# A nanobody against the helices of a Nocardia regulator

One glutamate stands out in this helical site, offering its negative charge to two side chains of the starting nanobody at once. It belongs to our target, the transcriptional regulator Rv0078-like C-terminal domain-containing protein from Nocardia terpenica. All structures and binding effects here come from computer predictions, not measurements.

Target sequence: MLEMVDEQTMRAIVTRASGAGSPWEAAMTGLNAFLDRCLDPVYQQICFLDGPSALGFVQWWEHGEKHVEGVLTAVLASLREDRSIVTADVDVLGTALYGALTAAALTIARSEDQQAARDTMGRTLIELLEGLRPAVPTRRRR

Starting nanobody: QVQLVESGGGLVQAEGSLRLSCLVSGDNFDYYLLGWYRQAPGKQREFVARILLDILKDYADSVRGRFTISKDNSKKTLYLQMGSLQPEDTAVYYCRLFSSEGYWGQGTQVTVSS

Backbone model:
Amino acid sequence: MLEMVDEQTMRAIVTRASGAGSPWEAAMTGLNAFLDRCLDPVYQQICFLDGPSALGFVQWWEHGEKHVEGVLTAVLASLREDRSIVTADVDVLGTALYGALTAAALTIARSEDQQAARDTMGRTLIELLEGLRPAVPTRRRR
Amino acid sequence: QVQLVESGGGLVQAEGSLRLSCLVSGDNFDYYLLGWYRQAPGKQREFVARILLDILKDYADSVRGRFTISKDNSKKTLYLQMGSLQPEDTAVYYCRLFSSEGYWGQGTQVTVSS
Repeated sequence: MLEMVDEQTMRAIVTRASGAGSPWEAAMTGLNAFLDRCLDPVYQQICFLDGPSALGFVQWWEHGEKHVEGVLTAVLASLREDRSIVTADVDVLGTALYGALTAAALTIARSEDQQAARDTMGRTLIELLEGLRPAVPTRRRR
Repeated sequence: QVQLVESGGGLVQAEGSLRLSCLVSGDNFDYYLLGWYRQAPGKQREFVARILLDILKDYADSVRGRFTISKDNSKKTLYLQMGSLQPEDTAVYYCRLFSSEGYWGQGTQVTVSS
């Protein structure tokens, strides 16, 4: 159940991102698609409300890590290569981002006003990711 | 460890077609972000195309509309269908797995004669 729902979610996110005009825009569209998916009651219940207690926390975390973090790391490596982001360690960033997206999903699922939580979480996550962008170039000496 | 092995290169006339293959050894192939790069003599290696799942496909402007990236999950094989080939497409073509380690194949030569 979890694996099928996670795969369906990944495909929906990638489908929505595939129309974007740049790798960065695709990543931002993908983030918004994920957060919109977090509002789906079936996805919430299966993956974030029932999943941890059905599998236990460690196995539930490792399930998502195996399938989702690898894709995140690959996307981050691609963004670094095309210079959309600057980061020293895409593996550590991928782990941190997986944790942040998981926390966002849990927060949304448990909120009394889920749309407001989604909007606030989305704005904050975008601010964090914008911090990875290259600084506006200044004139360089030499 | 992941290994990537390209095949299908060769000599082809201008306006011809060629299909490259890349066999990928790995247990998460369906979810890999995979791509093709090329390097012409005396030039830097350049991006050609990449694919995530069977859905998100991105191409360099120089090949858009002429090349098609695809994959077959059951065969763990990445493809590049190259059409309307021109002499400037002559290069060594490399298969790439986008990861923190950045795996590359050894390359396959494509030569387009006029």

Residues are numbered sequentially along each chain, without an antibody numbering scheme. The glutamate is target E81, held by binder Y37 and R96. Nearby, CDR2 lies over target M10, R11, V14 and T15. Each round mutates the template, meaning the best binder so far, and is compared with it.

## Across the three loops

Problem: What do Y31R and F98Y do together in round 1? Y31 in CDR1 rests on target V71, and F98 in CDR3 on target S78.

Solution: The pair is predicted to be deleterious. No reliable pose emerges, so neither mutation can be singled out.

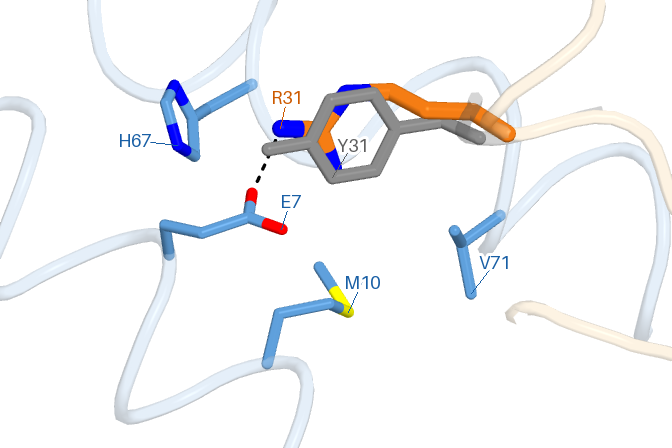
Y31R beside target E7, M10, H67 and V71, with the old side chain gray, the new one orange and the target blue. Only one of the repeated predictions is pictured each time, with dashes for its possible hydrogen bonds; the text follows the consensus of the predictions, so the two can differ.

Problem: Can round 2 make two conservative swaps, L56V and R96K? L56 in CDR2 lies against target V14 and S18, while R96 in CDR3 pairs with target E81.

Solution: The swaps are predicted to destabilize the complex greatly, leaving its geometry uncertain. Both side chains get shorter, so lost reach may matter.

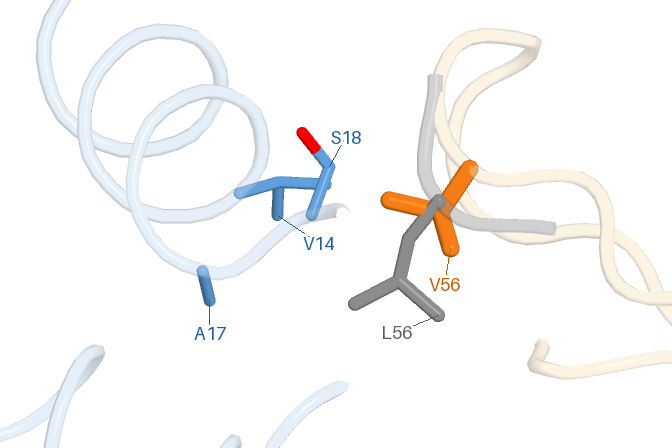
L56V with target V14, A17 and S18.

Problem: How do two glutamines, L33Q and I55Q, fare in round 3? L33 in CDR1 contacts target A74, and I55 in CDR2 covers target R11, V14 and T15.

Solution: They are predicted to be strongly deleterious. The binder cannot be placed with confidence, perhaps because polar amides suit these hydrophobic contacts poorly.

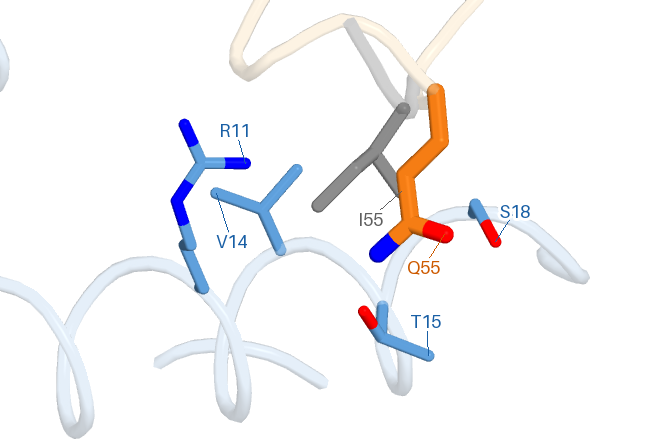
I55Q laid onto the earlier pose, with target R11, V14, T15 and S18.

Problem: What if round 4 combines L33V with F98Y? The old side chains touch target A74 and S78, respectively.

Solution: A large stabilization is predicted, and this becomes the template. The pose shifts, putting V33 on target G70 and V71, and binder Y98 across target G70, T73, A74 and A77. Glycine and alanine leave a low surface that plausibly suits a flat ring, although the two mutations share the credit.

Elsewhere, binder Y31 gains a hydrogen bond to target E3, and framework F47 meets target E81. The binder gives up its R50 hydrogen bond to target S78, its L52 contact with target V14 and its D54 salt bridge to target R11.

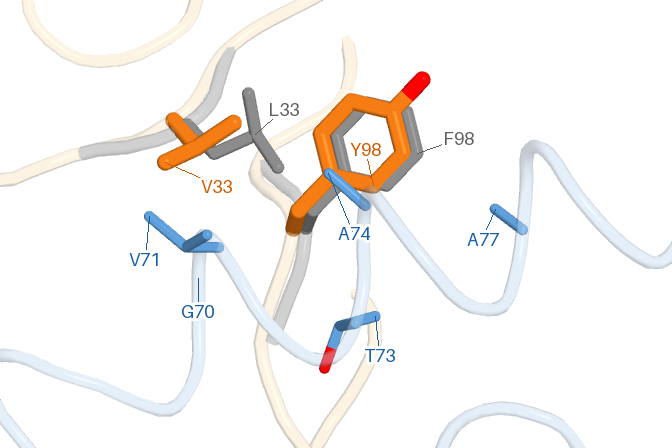
F98Y and L33V with target G70, V71, T73, A74 and A77, the old binder laid onto the new pose.

## Around the target's R11

Problem: What follows from N28D and L53M in round 5? N28 in CDR1 only grazes target K66. L53 in CDR2 contacts target M10, R11 and V71, with a backbone hydrogen bond to R11.

Solution: The predicted effect is neutral, so the template stays. In a different pose, D28 forms a salt bridge with target R11 and M53 moves to target V14, A17 and S18, apparently an even trade.

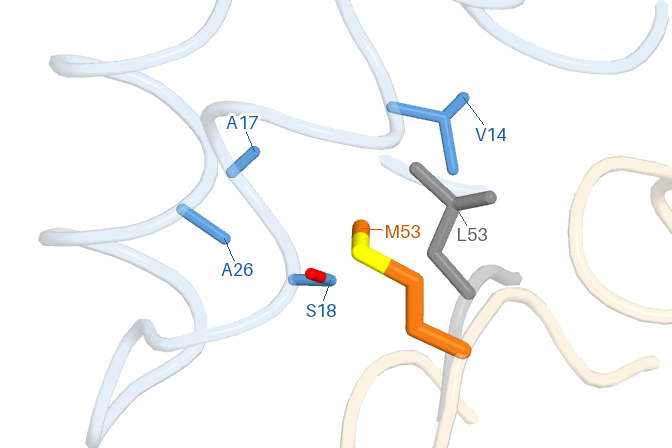
L53M with target V14, A17, S18 and A26, the old binder laid onto the new pose.

Problem: Does N28S alone matter in round 6, given how faintly N28 meets target K66?

Solution: It too is predicted to be neutral and is set aside. S28 hydrogen-bonds to target R11, again in a changed pose, so the bond is no simple addition to the existing interface.

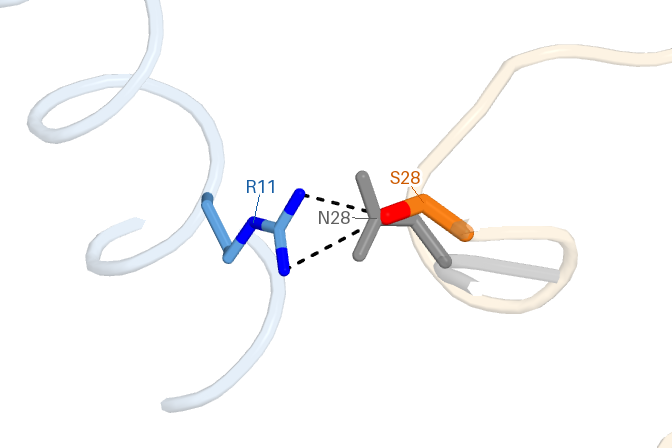
N28S with target R11, the old binder laid onto the new pose.

## The acidic side chains

Problem: What does R50N do in round 7? R50 in CDR2 now leans on target S78 and forms a salt bridge with target E81.

Solution: The complex is predicted to be sharply destabilized. No dependable pose remains, probably because asparagine lacks both the charge and the length to pair with target E81.

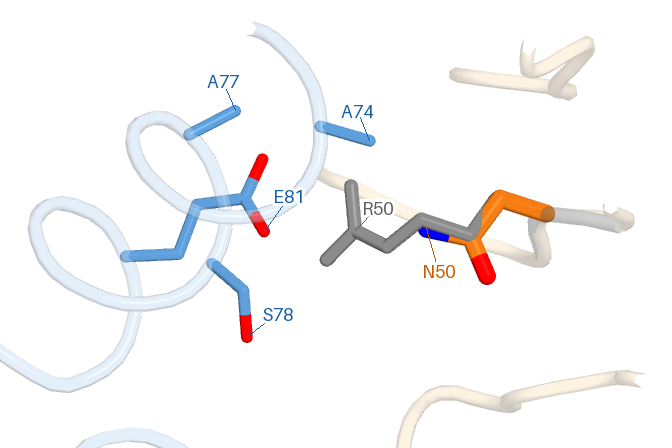
R50N laid onto the earlier pose, with target A74, A77, S78 and E81.

Problem: How does S100A play out in round 8? S100 in CDR3 hydrogen-bonds to target E69 through both backbone and side chain.

Solution: This small mutation is predicted to be highly deleterious, and the pose becomes uncertain. Alanine presumably loses the hydroxyl's bond while offering little packing in return.

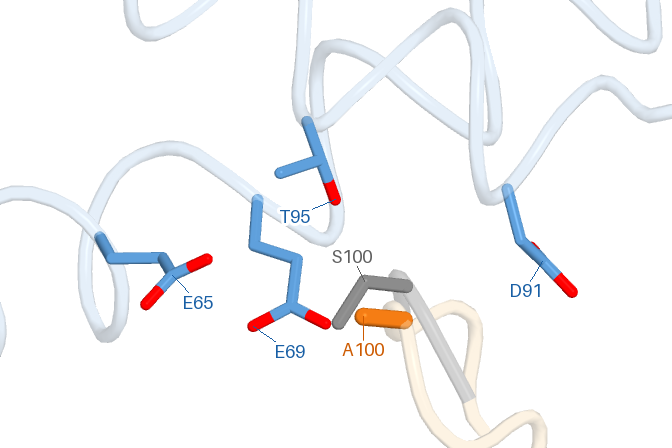
S100A with target E65, E69, D91 and T95.

Problem: What about S99R in round 9? S99 in CDR3 merely skims target E69, T73 and D91.

Solution: Arginine is predicted to be deleterious here. It does form a salt bridge with target E69, so the contacts leave the loss unexplained.

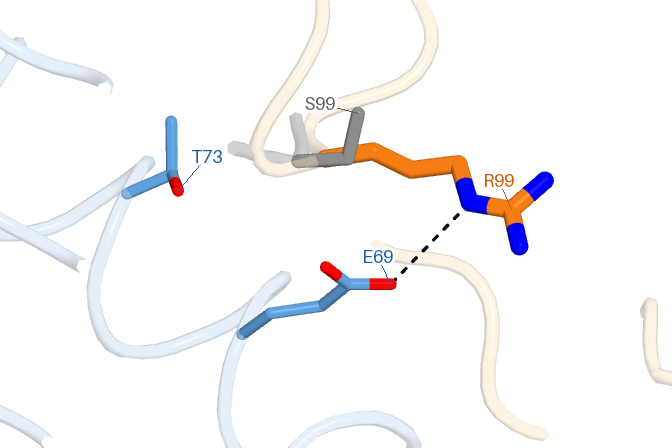
S99R with target E69 and T73.

## CDR1 and the edge of CDR2

Problem: What happens when round 10 pairs Y31R with L56N? Y31 hydrogen-bonds to target E3 and also touches target E7, K66 and H67. L56 rests on target S18.

Solution: The pair is predicted to be beneficial and is carried forward. R31 makes a salt bridge with target E3 and a hydrogen bond with target H67, while N56 only brushes target V14 and S18. Charge matching is a plausible cause, though it is not isolated. Y31R also appears in round 1, so its partner mutation or the starting pose seems to matter.

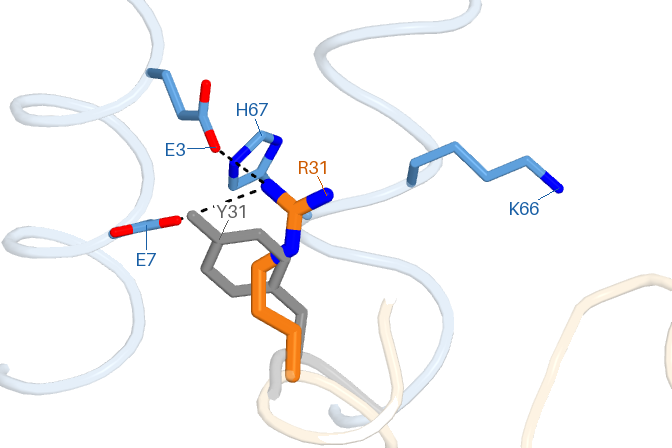
Y31R with target E3, E7, K66 and H67.

Problem: Does V33T make a difference in round 11, where V33 sits on target G70 and V71?

Solution: The mutation is predicted to be neutral, and valine stays. T33 keeps only the target G70 contact, but its similar branched shape may be enough.

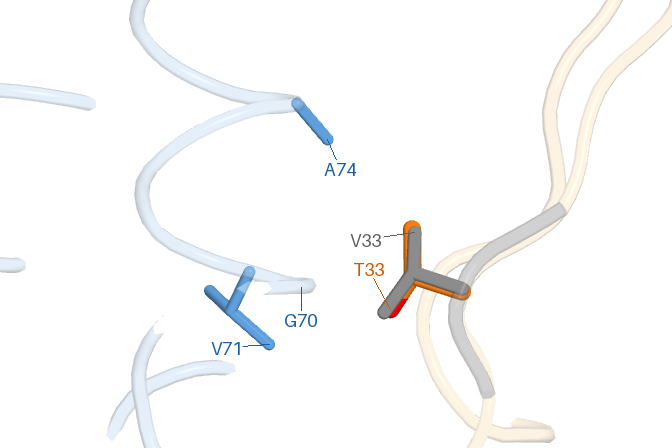
V33T with target G70, V71 and A74.

## CDR2 and CDR3

Problem: How do N56R and R96G compare in round 12? N56 has little contact with target V14 and S18, while R96 now forms a salt bridge with target D91.

Solution: Together they are predicted to destabilize the complex. R56 hydrogen-bonds to the backbone of target A17 and S18, but G96 makes no lasting contact. The lost salt bridge may outweigh the new bonds.

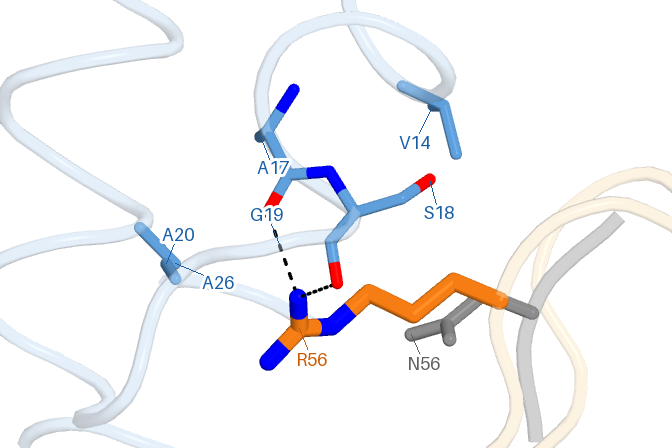
N56R with target V14, A17, S18, G19, A20 and A26.

Problem: What comes of Y98L in round 13? The binder's tyrosine spans target G70, T73 and A74.

Solution: Leucine is predicted to be severely deleterious. It retains only target A74, and a new hydrogen bond from binder N56 to target S18 does not compensate. This shallow patch appears to need a broad ring.

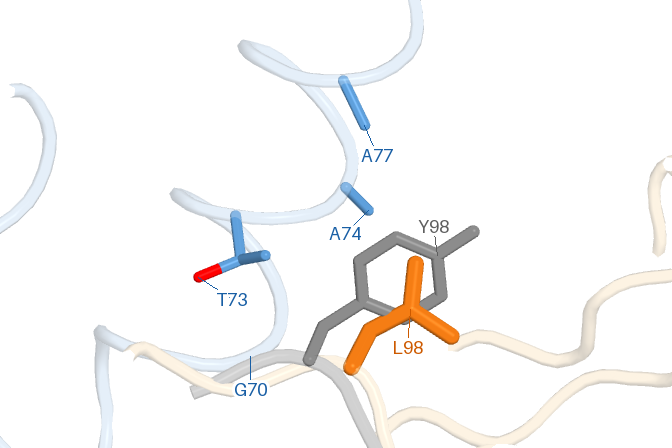
Y98L with target G70, T73, A74 and A77.

Problem: What if round 14 joins R50N to S99G? R50 engages target S78 and E81, and S99 lies against target E69.

Solution: The prediction is a major destabilization. Both new residues hardly reach the target, binder Y37 loses its hydrogen bond to target E81, and binder R31 stops packing against target H67. Given round 7, R50N could account for this by itself.

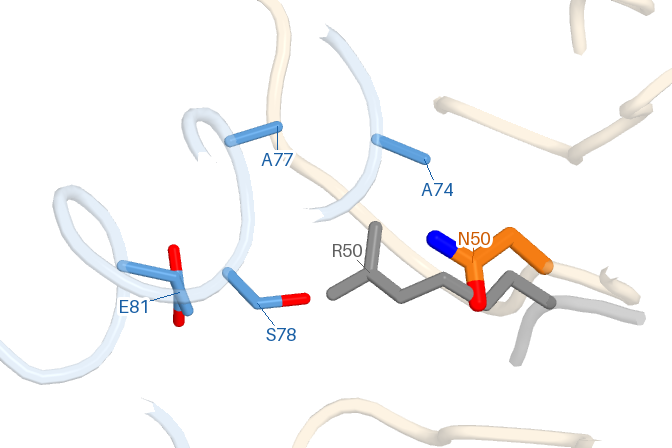
R50N with target A74, A77, S78 and E81.

Problem: What is the effect of L53D with G102H in round 15? L53 nestles among target M10, R11, V14 and V71, while G102 in CDR3 scarcely meets target D91.

Solution: The combination is predicted to be strongly deleterious and yields no trustworthy pose. Placing a charge in a largely hydrophobic patch is a likely cost, though the histidine may contribute.

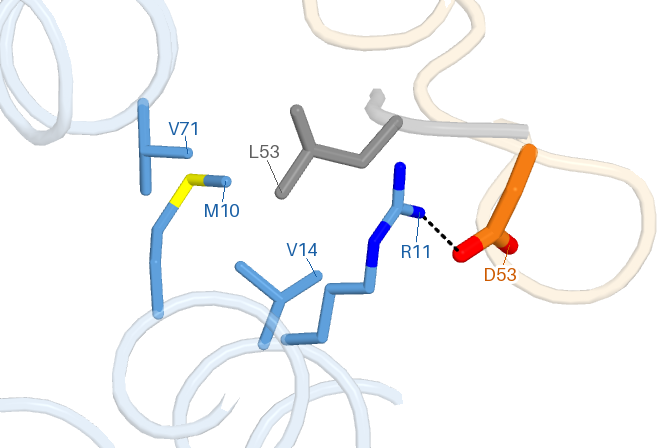
L53D with target M10, R11, V14 and V71.

Problem: And R50S with G102D in round 16? R50 holds target S78 and E81, and G102 sits just beside target D91.

Solution: These are predicted to destabilize the complex badly, with no settled pose. Serine cannot preserve the salt bridge, and the new aspartate may repel target D91.

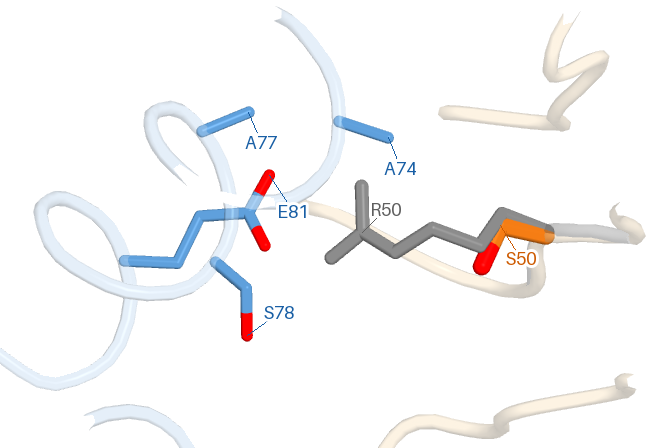
R50S laid onto the earlier pose, with target A74, A77, S78 and E81.

Problem: What does S100F do in round 17, replacing the serine that hydrogen-bonds to target E69?

Solution: Phenylalanine is predicted to be beneficial and is kept. It preserves the backbone bond and packs against target E65, E69, L72, G94, T95 and Y98. Binder R31 also trades its hydrogen bond to target H67 for packing on target E3. Unlike alanine, the ring seems to bury enough surface to more than repay the missing hydroxyl.

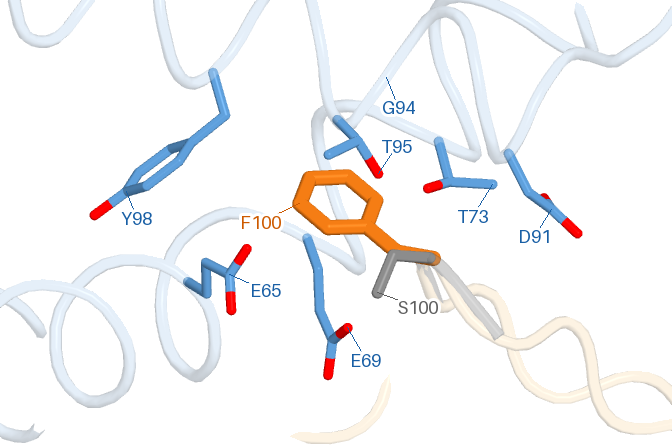
S100F with target E65, E69, T73, D91, G94, T95 and Y98.

## What this target wants

The best design carries Y31R, L33V, L56N, F98Y and S100F. Its interface is confidently modelled, and its predicted binding is far better than that of the starting nanobody.

Final nanobody: QVQLVESGGGLVQAEGSLRLSCLVSGDNFDRYVLGWYRQAPGKQREFVARILLDINKDYADSVRGRFTISKDNSKKTLYLQMGSLQPEDTAVYYCRLYSFEGYWGQGTQVTVSS

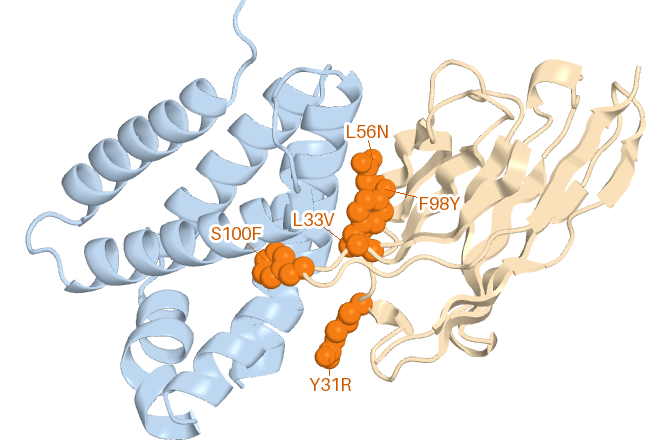
The final complex, with the target pale blue, the binder pale orange and the side chains that differ from the start as orange spheres.

The predictions favor two aromatic residues in CDR3: tyrosine at 98 over target G70, T73 and A74, and phenylalanine at 100 reaching target L72, G94, T95 and Y98. They also favor arginine at 50 for target E81. Arginines at 31, facing target E3 and E7, and at 96, facing target D91, fit the same pattern, though they are only tested in paired mutations.

A small branched residue, valine or threonine, suits binder position 33. Hydrophobic L53 and I55 cover the patch around target V14 and look worth keeping.

The predictions argue against short polar residues at binder position 50, leucine at 98, alanine at 100 and arginine at 99. On weaker evidence, they discourage aspartate at 53, glutamine at 33 or 55, and replacing G102. Even on this acidic surface, an extra salt bridge does not guarantee better predicted binding.